The target was a polymerase beta nucleotidyltransferase domain-containing protein from the Patescibacteria group, possibly a single domain of it. Its site combined an acidic patch, hydrophobic side chains on a strand and nearby helices, and a loop bearing asparagine, lysine and tyrosine.

Target sequence: MNHPLSKFQNQIDQIAKDNNITYLALFGSTARGDDNADSDVDLLVNFDKRLSLLDLIQVERNFSITFNRPVDLIPQDSLNKYVKPYIVNDLITLYDQR

Starting antibody Fv: VH: EVQLVESGGGLVQPGGSLRLSCAASGYTSRVYTDNWVRQAPGKGLEWVGMIFNIVSLTRYNQKFKDRFTISVDKSKNTLYLQMNSLRAEDTAVYYCARDSVGSDNVYFAYWGQGTLVTVSS VL: DIQMTQSPSSLSASVGDRVTITCRASKTISDDLAWYQQKPGKAPKLLIYSASSLQSGVPSRFSGSGSGTDFTLTISSLQPEDFATYYCQQDYDLPFTFGQGTKVEIK

The two are predicted to dock like this:
């Protein structure tokens, strides 16, 4: 799978398996290719079951350590109808076991 | 248990400018929408606009889009409303409000206590 | 813009009364409607979302019903703390709009 974070694909797969992730996608500036060293990595995520806020933050930290960049990990079901169109146009799939 | 506190209201002359602040504390969601809603004395509620925390996207009531600007300072957890070219009809209590979590819709679950802006000569 | 029209503009009622407030949208809005309570000098408080869902911490004497264009807020047995102004709000489309309010006063 060819994407901006493809050198981390083995680690992405392991974090996803360990945390019951069913879908993970990149969006925002990193997905568009106009990011820089200060840009957050924006990830859209779906889990097979609901996580606590604390568990979500821990998964976010694991990705941030892996990429050596700040990560925003966003549950897909937390998006409202007004923001959703601005996210879905730029998605790059990183992991899909739906 | 999000707490919102507005500040920066006061008396301003017609044509003047004012910046309101809304300090947020507490946390319930990664994704939220912050809003400004106003209420003229003795009148109903009027939505001014909103900003999404994850993408800094702003949406405005078109009535205000040329005069009012919404921004956020994430490091201070503070929402702003910059108001320019103020008119007497902009006299109101201004509230910040945050939507409920995990919803496809925007409903104002959390409100500050408001700050009064008076536009008068 | 979607206009929200509340009826009545005000009403007088006694403690223990059943109170009904209506909200009509100028176009169909599905169930994309919320109800708020506001007391003088205070911020609004969310009561009902999605037309009929009770917000956490709101007493069960409050209920909402309706879909499309016609919506109702009901207080089954009015309490002293329920004397306030009530607003509906649609989020079907931008700009978000509110009804003009219904003031519930003690008889």
């Amino acid at each position: 799978m060819n994407h901006p974070l493809s050198k981390f694909q083995n680690q992405i797969d392991q974090i996803a398996k360990d945390n019951n992730i069913t879908y993970l996608a990149l969006f925002g500036s990193t997905a568009r290719g106009d990011d820089n060293a200060d840009s957050d990595v924006d990830l859209l995520v779906n889990f097979d079951k609901r996580l606590s806020l604390l568990d979500l933050i821990q998964v976010e930290r694991n990705f941030s350590i892996t990429f050596n960049r700040p990560v925003d990990l966003i549950p897909q079901d937390s998006l409202n109808k007004y923001v959703k169109p601005y996210i879905v146009n730029d998605l790059i799939t990183l992991y899909d076991q739906r | 248990e999000v707490q919102l506190v507005e500040s920066g209201g006061g008396l301003v002359q017609p044509g003047g400018s004012l910046r309101l602040s809304c300090a947020a504390s507490g946390y319930t969601s990664r994704v939220y929408t912050d809003n400004w809603v106003r209420q003229a004395p003795g009148k109903g509620l009027e939505w001014v606009g909103m900003i999404f925390n994850i993408v800094s996207l702003t949406r405005y009531n078109q009535k205000f889009k040329d005069r009012f600007t919404i921004s956020v300072d994430k490091s201070k957890n503070t929402l702003y409303l910059q108001m320019n070219s103020l008119r007497a009809e902009d006299t109101a209590v201004y509230y910040c409000a945050r939507d409920s979590v995990g919803s496809d819709n925007v409903y104002f679950a959390y409100w500050g206590q408001g700050t009064l802006v008076t536009v008068s000569s | 813009d979607i206009q929200m029209t509340q009826s009545p503009s005000s009403l007088s009622a006694s403690v223990g009364d059943r109170v009904t407030i209506t909200c009509r949208a100028s176009k169909t809005i599905s169930d994309d409607l919320a109800w708020y309570q506001q007391k003088p000098g205070k911020a609004p408080k969310l009561l009902i979302y999605s037309a009929s869902s009770l917000q956490s911490g709101v007493p069960s004497r409050f209920s909402g019903s309706g879909s499309g264009t016609d919506f109702t807020l009901t207080i089954s047995s009015l309490q002293p703390e329920d004397f306030a102004t009530y607003y509906c709000q649609q989020d079907y489309d931008l700009p978000f709009t509110f009804g003009q309010g219904t003031k519930v006063e003690i008889k």

Numbering is sequential along each chain; antibody residues are labelled heavy or light, and the rest are the target's. All structures and binding effects here were computed, and experiments would be needed to confirm them.

In the starting model, target Tyr82 was surrounded by heavy Met50, Phe52 and Val106 and light Leu94 and Phe96. Beside it, target Lys81 paired with light Asp32, while heavy Arg30 reached the acidic patch. This design was the first parent sequence, the running best against which a trial was judged.

Trial 1 made the substitution light L94R, replacing a CDR-L3 leucine that lay against Tyr82. The predicted effect was strongly negative. No reliable complex emerged, plausibly because a charged, flexible arginine suited the largely nonpolar surroundings of the ring poorly.

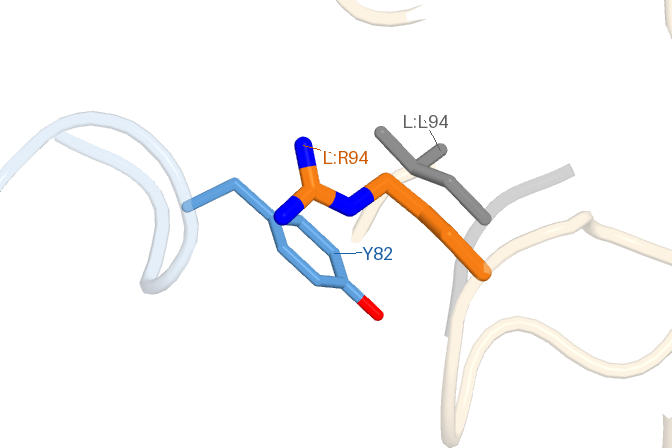
Light L94R is shown with the old side chain in gray, the new one in orange and target Tyr82 in blue. Here and below, any dashes link polar atoms that lie close in one sampled model; some don't hold up in repeat predictions, and the text doesn't count them.

Trial 2 combined heavy R30G+S103Y+D104E. Heavy Arg30 had formed salt bridges with Glu60 and Asp72, heavy Ser103 had grazed Leu79 and Asn80, and heavy Asp104 had bonded to the Lys81 backbone and paired with Lys84. The combination had a large negative predicted effect, and the antibody could not be placed with confidence. Losing the positive charge at the acidic patch was a likely contributor, though it was not tested alone.

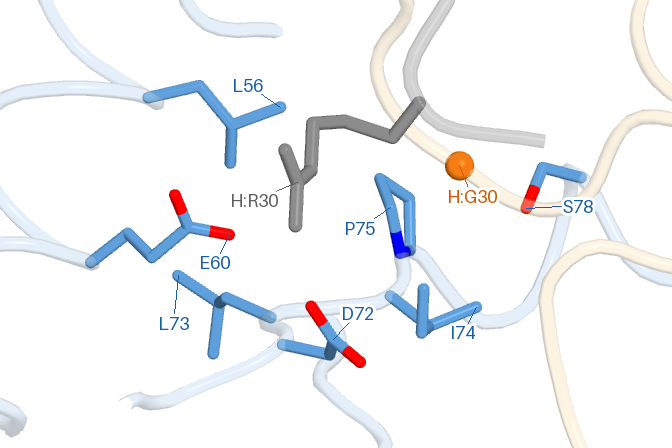
Heavy R30G is shown with target residues including Glu60, Asp72 and Ile74.

Trial 3 introduced heavy F52L+L57I+D104Y. In CDR-H2, heavy Phe52 had contacted Tyr82 and Val83, and heavy Leu57 had met Tyr86; in CDR-H3, heavy Asp104 had engaged Lys81 and Lys84. The predicted effect was positive, and this became the parent sequence. Heavy Leu52 kept both contacts and added Tyr86, which heavy Ile57 also touched. Heavy Tyr104 preserved the backbone bond to Lys81 without the Lys84 salt bridge. Elsewhere, heavy Ile54 gained Phe27 and Val83, and heavy Arg30 traded Glu60 for Asp42. A closer hydrophobic fit may explain the gain, but no single substitution could be credited.

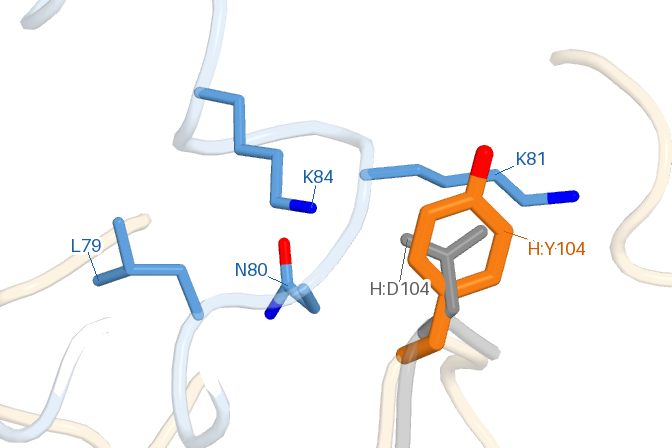
Heavy D104Y is shown near target Asn80, Lys81 and Lys84.

Trial 4 joined heavy L52G+S103D to light L94W. Heavy Leu52 had covered Tyr82, Val83 and Tyr86, heavy Ser103 had skimmed Ser78 through Asn80, and light Leu94 had flanked Tyr82. The predicted effect was sharply negative, leaving no dependable pose. Glycine may have left a cavity on one side of Tyr82 while tryptophan crowded another.

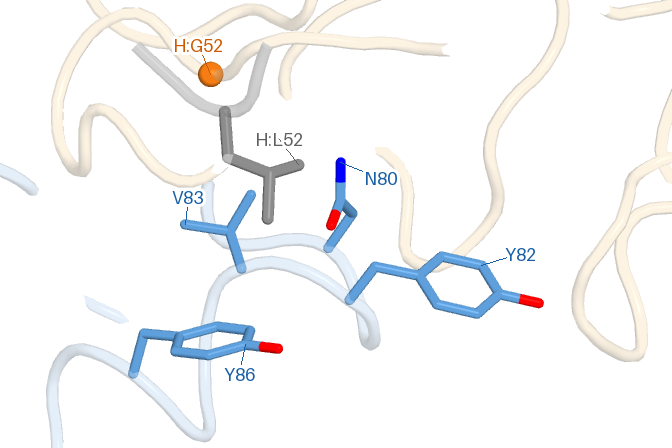
Heavy L52G is shown with target Tyr82, Val83 and Tyr86.

Trial 5 tested heavy L52F+N105T with light D91Q. Heavy Leu52 had sat against Tyr82, Val83 and Tyr86, and heavy Asn105 had brushed Lys81. Light Asp91 had made backbone hydrogen bonds with Lys81 and Tyr82, plus a salt bridge to the lysine. A strongly negative effect was predicted, with no trustworthy structure. Since phenylalanine had been accommodated in the starting design, suspicion fell more on removing the light chain's charge beside Lys81.

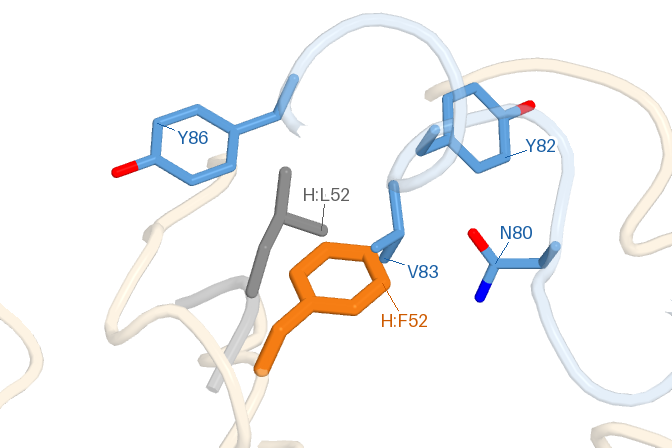
Heavy L52F is shown beside target Tyr82, Val83 and Tyr86.

Trial 6 made heavy T33V+L52I+Y104D, changing the threonine hydrogen-bonded to Asn80, the leucine beside Tyr82 and the tyrosine resting on Lys81. The predicted effect was negative. Heavy Val33, lacking a hydroxyl, lost the hydrogen bond, and heavy Ile52 kept Val83 and Tyr86 but left Tyr82. Heavy Asp104 regained the Lys84 salt bridge while losing its packing against Lys81. The restored charge pair apparently could not offset a looser hold on the loop.

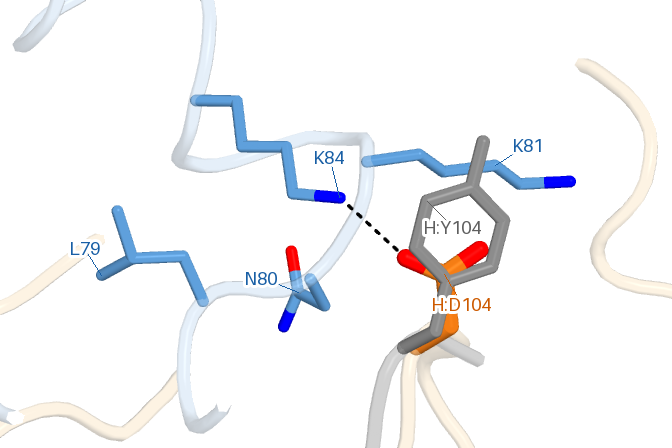
Heavy Y104D is shown with target Asn80, Lys81 and Lys84.

Trial 7 brought together heavy R30Y+L52K+D99N+G102R. Heavy Arg30 had paired with Asp42 and Asp72, heavy Leu52 had occupied the patch around Val83, heavy Asp99 had hydrogen-bonded to Asn80, and heavy Gly102 had passed close to Asp77 and Ser78. Their predicted effect was strongly negative, and the binding mode was unresolved. Removing a charge from the acidic patch and placing one against hydrophobic residues could both have contributed.

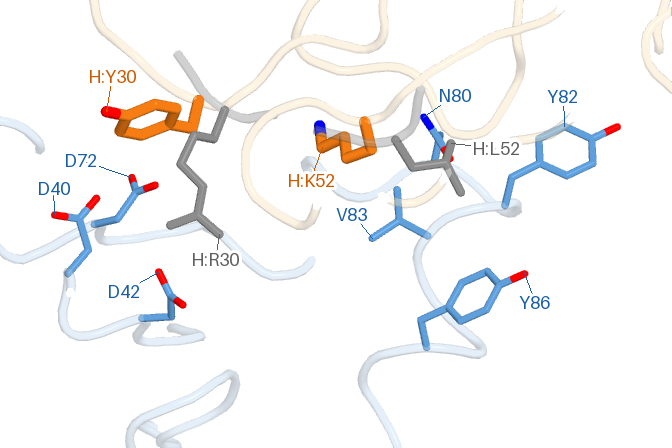
Heavy R30Y+L52K is laid onto the earlier pose, with target Asp42, Asp72, Tyr82 and Val83.

Trial 8 paired heavy R30K+V31S+I54V with light F96L. Heavy Arg30 had bridged to Asp42 and Asp72, heavy Val31 had touched Ile74, heavy Ile54 had met Phe27, Ile74 and Val83, and light Phe96 had bordered Tyr82. The effect was predicted to be positive, and all four entered the parent sequence. Heavy Lys30 paired with Glu60 and Asp72 while lying along Leu56, Ile74 and Pro75. Heavy Ser31 met Ser78, and heavy Val54 added Leu79. Light Leu96 only grazed Tyr82, but light Asp91 now packed against it. Smaller side chains may collectively have let the loops settle closer.

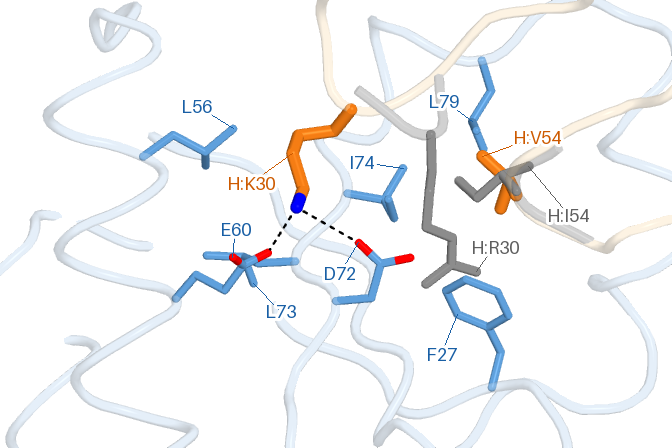
Heavy R30K+I54V is shown with the old binder laid onto the new pose, near target Phe27, Glu60, Asp72 and Ile74.

Trial 9 tried heavy I57P, at the isoleucine lying against Tyr86. Its predicted effect was large and negative. Proline still touched Tyr86, but heavy Lys30 lost Asp72, heavy Val54 lost Leu79, and light Asp32 lost Lys81. Such scattered losses suggested that constraining the backbone here shifted the antibody's seating.

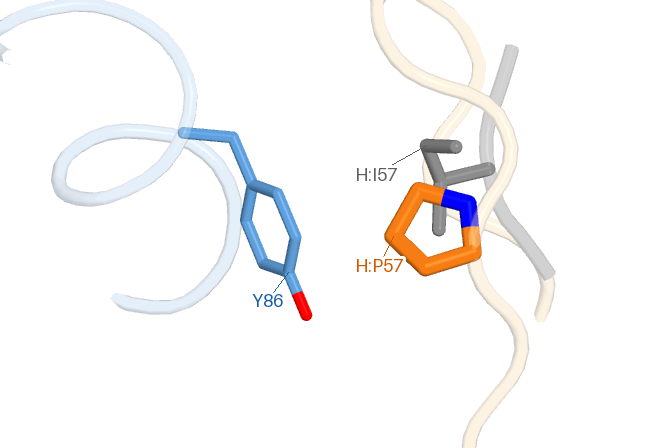
Heavy I57P is shown beside target Tyr86.

Trial 10 lengthened a CDR-H3 side chain contacting Tyr82, through heavy V106L. The predicted effect was about neutral, and the parent sequence was retained. Leucine kept Tyr82 and also reached Asn80, suggesting room for an extra carbon but little reward for it.

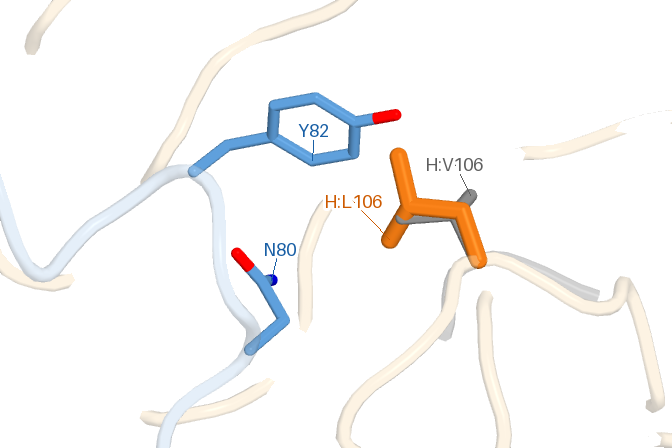
Heavy V106L is shown with target Asn80 and Tyr82.

Trial 11 made heavy N53P, at a CDR-H2 asparagine with no persistent target contact. The predicted effect was positive, and proline joined the parent sequence. It made no lasting contact either, but its neighbours rearranged. Heavy Leu52 exchanged Tyr82 and Tyr86 for Leu79, heavy Val54 exchanged Phe27 for Asp72, and heavy Thr33 gained Val83. Proline probably acted indirectly, by favoring a loop shape suited to the site.

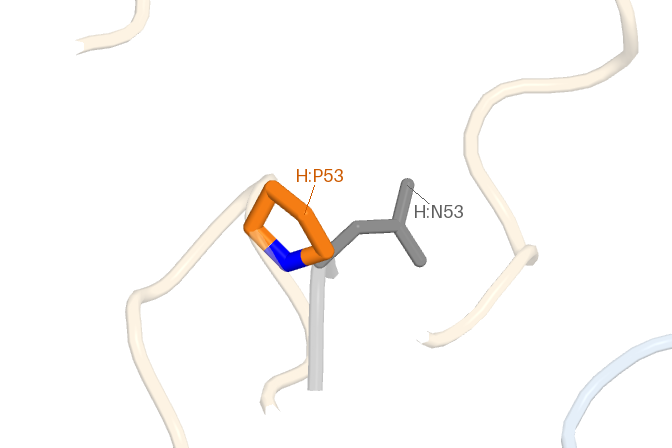
Heavy N53P is shown with no target residue near enough to draw.

Trial 12 tested heavy Y104D alone, where tyrosine had packed against Lys81 and bonded to its backbone. Essentially no effect was predicted, so the parent sequence kept tyrosine. Aspartate retained both interactions and added the Lys84 salt bridge, while light Asp91 lost its packing on Tyr82. The backbone bond, available to either residue, seemed more important than the side chain. This also pointed toward heavy positions 33 and 52 in trial 6, although the background differed.

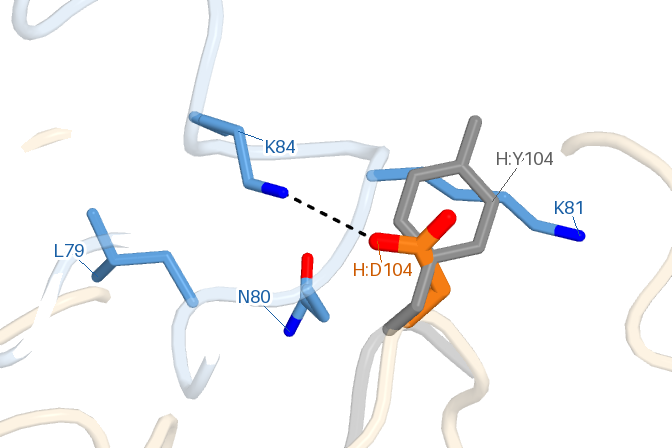
Heavy Y104D is shown near target Leu79, Lys81 and Lys84.

Trial 13 combined heavy Y27V+L52H with light D32L+L94F. Heavy Tyr27 had lightly touched Leu53, heavy Leu52 had nestled among Leu79, Val83 and Ile87, light Asp32 had paired with Lys81, and light Leu94 had met Tyr82. The predicted effect was strongly negative. Heavy His52 kept only Val83, light Leu32 could form no salt bridge, and heavy Val27 made no steady contact, though light Phe94 still reached Tyr82. In the framework, heavy Lys74 lost its salt bridges to Asp40 and Asp72. Weaker packing and lost charge pairs probably shared the blame.

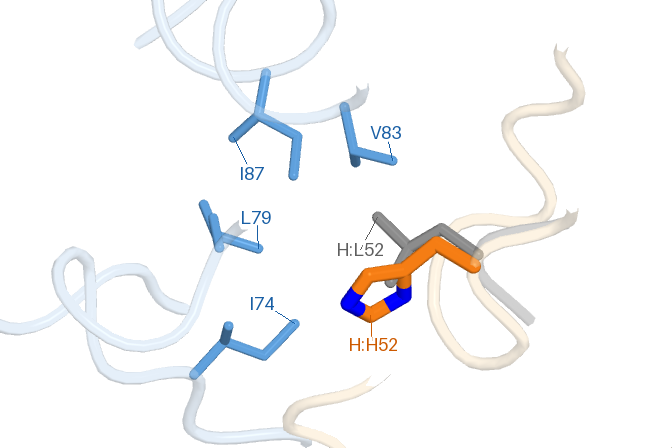
Heavy L52H is shown among target Ile74, Leu79, Val83 and Ile87.

Trial 14 introduced heavy M50W+G102N+N105E. Heavy Met50 had contacted Tyr82, heavy Gly102 had made a backbone hydrogen bond with target Arg50, and heavy Asn105 had skirted Asn80 and Lys81. A large negative effect was predicted. Heavy Trp50 added Val83 and heavy Glu105 paired with Lys81, but heavy Asn102 lost the Arg50 bond, heavy Thr33 lost Asn80 and Val83, and heavy Leu52 lost Leu79. The added bulk may have displaced interactions worth more than those it created.

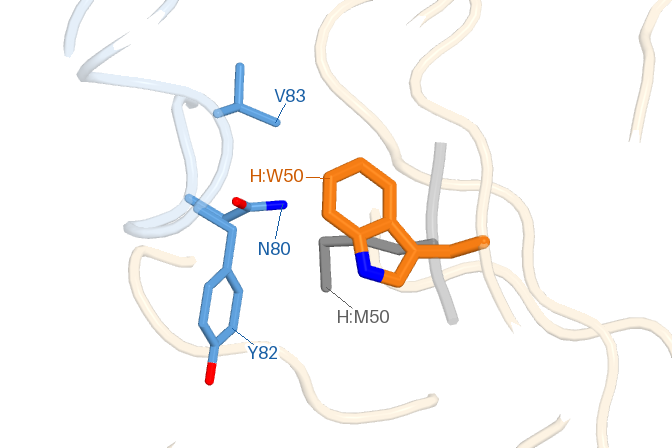
Heavy M50W is shown with target Asn80, Tyr82 and Val83.

Trial 15 made heavy S31V+V54I with light D93E. Heavy Ser31 had hydrogen-bonded to Ser78, heavy Val54 had rested on Asp72 and Ile74, and light Asp93 had formed a backbone hydrogen bond with Tyr82. The predicted effect was sharply negative. Heavy Val31 turned to Ile74, Leu79 and Val83, heavy Ile54 shifted to Phe27 and Val83, and light Glu93 scarcely reached Tyr82. New hydrophobic contacts apparently did not repay the lost hydrogen bonds.

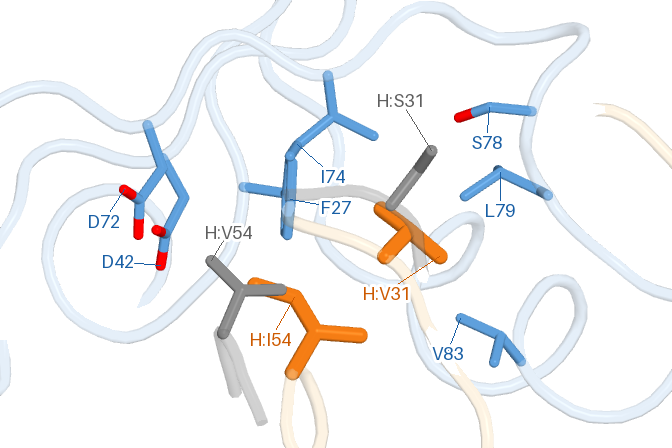
Heavy S31V+V54I is shown with target Phe27, Ile74, Ser78 and Val83.

Trial 16 isolated heavy S31V, at the serine bonded to Ser78. On its own, the substitution had a strongly negative predicted effect. Valine contacted Ile74 and Leu79 instead, and heavy Leu52 again lost Leu79. Valine had been tolerated in earlier parent sequences, so the preference for serine probably depended on the rearranged loops, where its hydroxyl had a partner and its size left room for heavy Leu52.

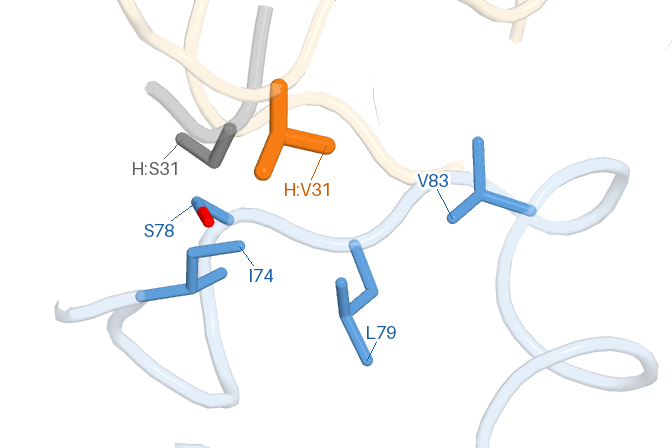
Heavy S31V is shown beside target Ile74, Ser78 and Leu79.

The best design came from trial 11 and carried heavy R30K+V31S+F52L+N53P+I54V+L57I+D104Y with light F96L. Relative to the start, the predicted effect was strongly positive, and the interface was modelled with confidence.

Final antibody Fv: VH: EVQLVESGGGLVQPGGSLRLSCAASGYTSKSYTDNWVRQAPGKGLEWVGMILPVVSITRYNQKFKDRFTISVDKSKNTLYLQMNSLRAEDTAVYYCARDSVGSYNVYFAYWGQGTLVTVSS VL: DIQMTQSPSSLSASVGDRVTITCRASKTISDDLAWYQQKPGKAPKLLIYSASSLQSGVPSRFSGSGSGTDFTLTISSLQPEDFATYYCQQDYDLPLTFGQGTKVEIK

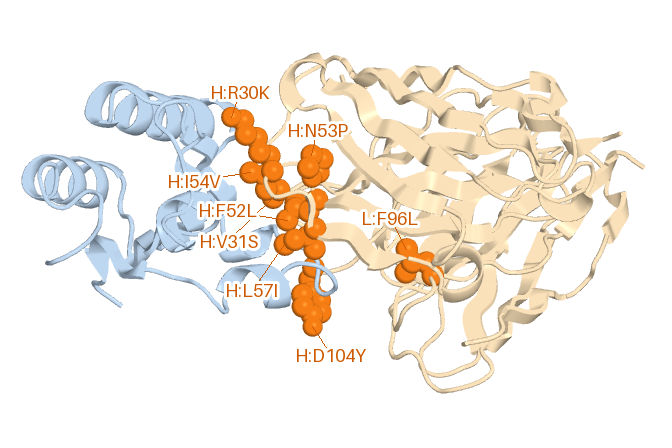
The final complex is shown with the target pale blue, the binder pale orange and side chains differing from the start as orange spheres.

Overall, the predictions favored a firm hold on the target loop from Asn80 to Val83. Moderately sized hydrophobic side chains at heavy 50 and 106 and light 94 and 96 enclosed Tyr82. Light Asp32 and Asp91 answered the charge of Lys81, heavy 104 bonded to its backbone as either tyrosine or aspartate, and heavy Thr33 and Asp99 hydrogen-bonded to Asn80. Beyond that loop, they favored positive charges at heavy 30 and 74 facing the acidic patch, a small hydroxyl at heavy 31, aliphatic residues at heavy 52, 54 and 57, and proline at heavy 53.

The clearest substitutions to avoid, each predicted to be harmful alone, were arginine at light 94, proline at heavy 57 and, in the final background, valine at heavy 31. Combined trials argued less directly against glycine or polar residues at heavy 52, extra bulk at heavy 50 and 102, and removing the charges at heavy 30 or light 32 and 91.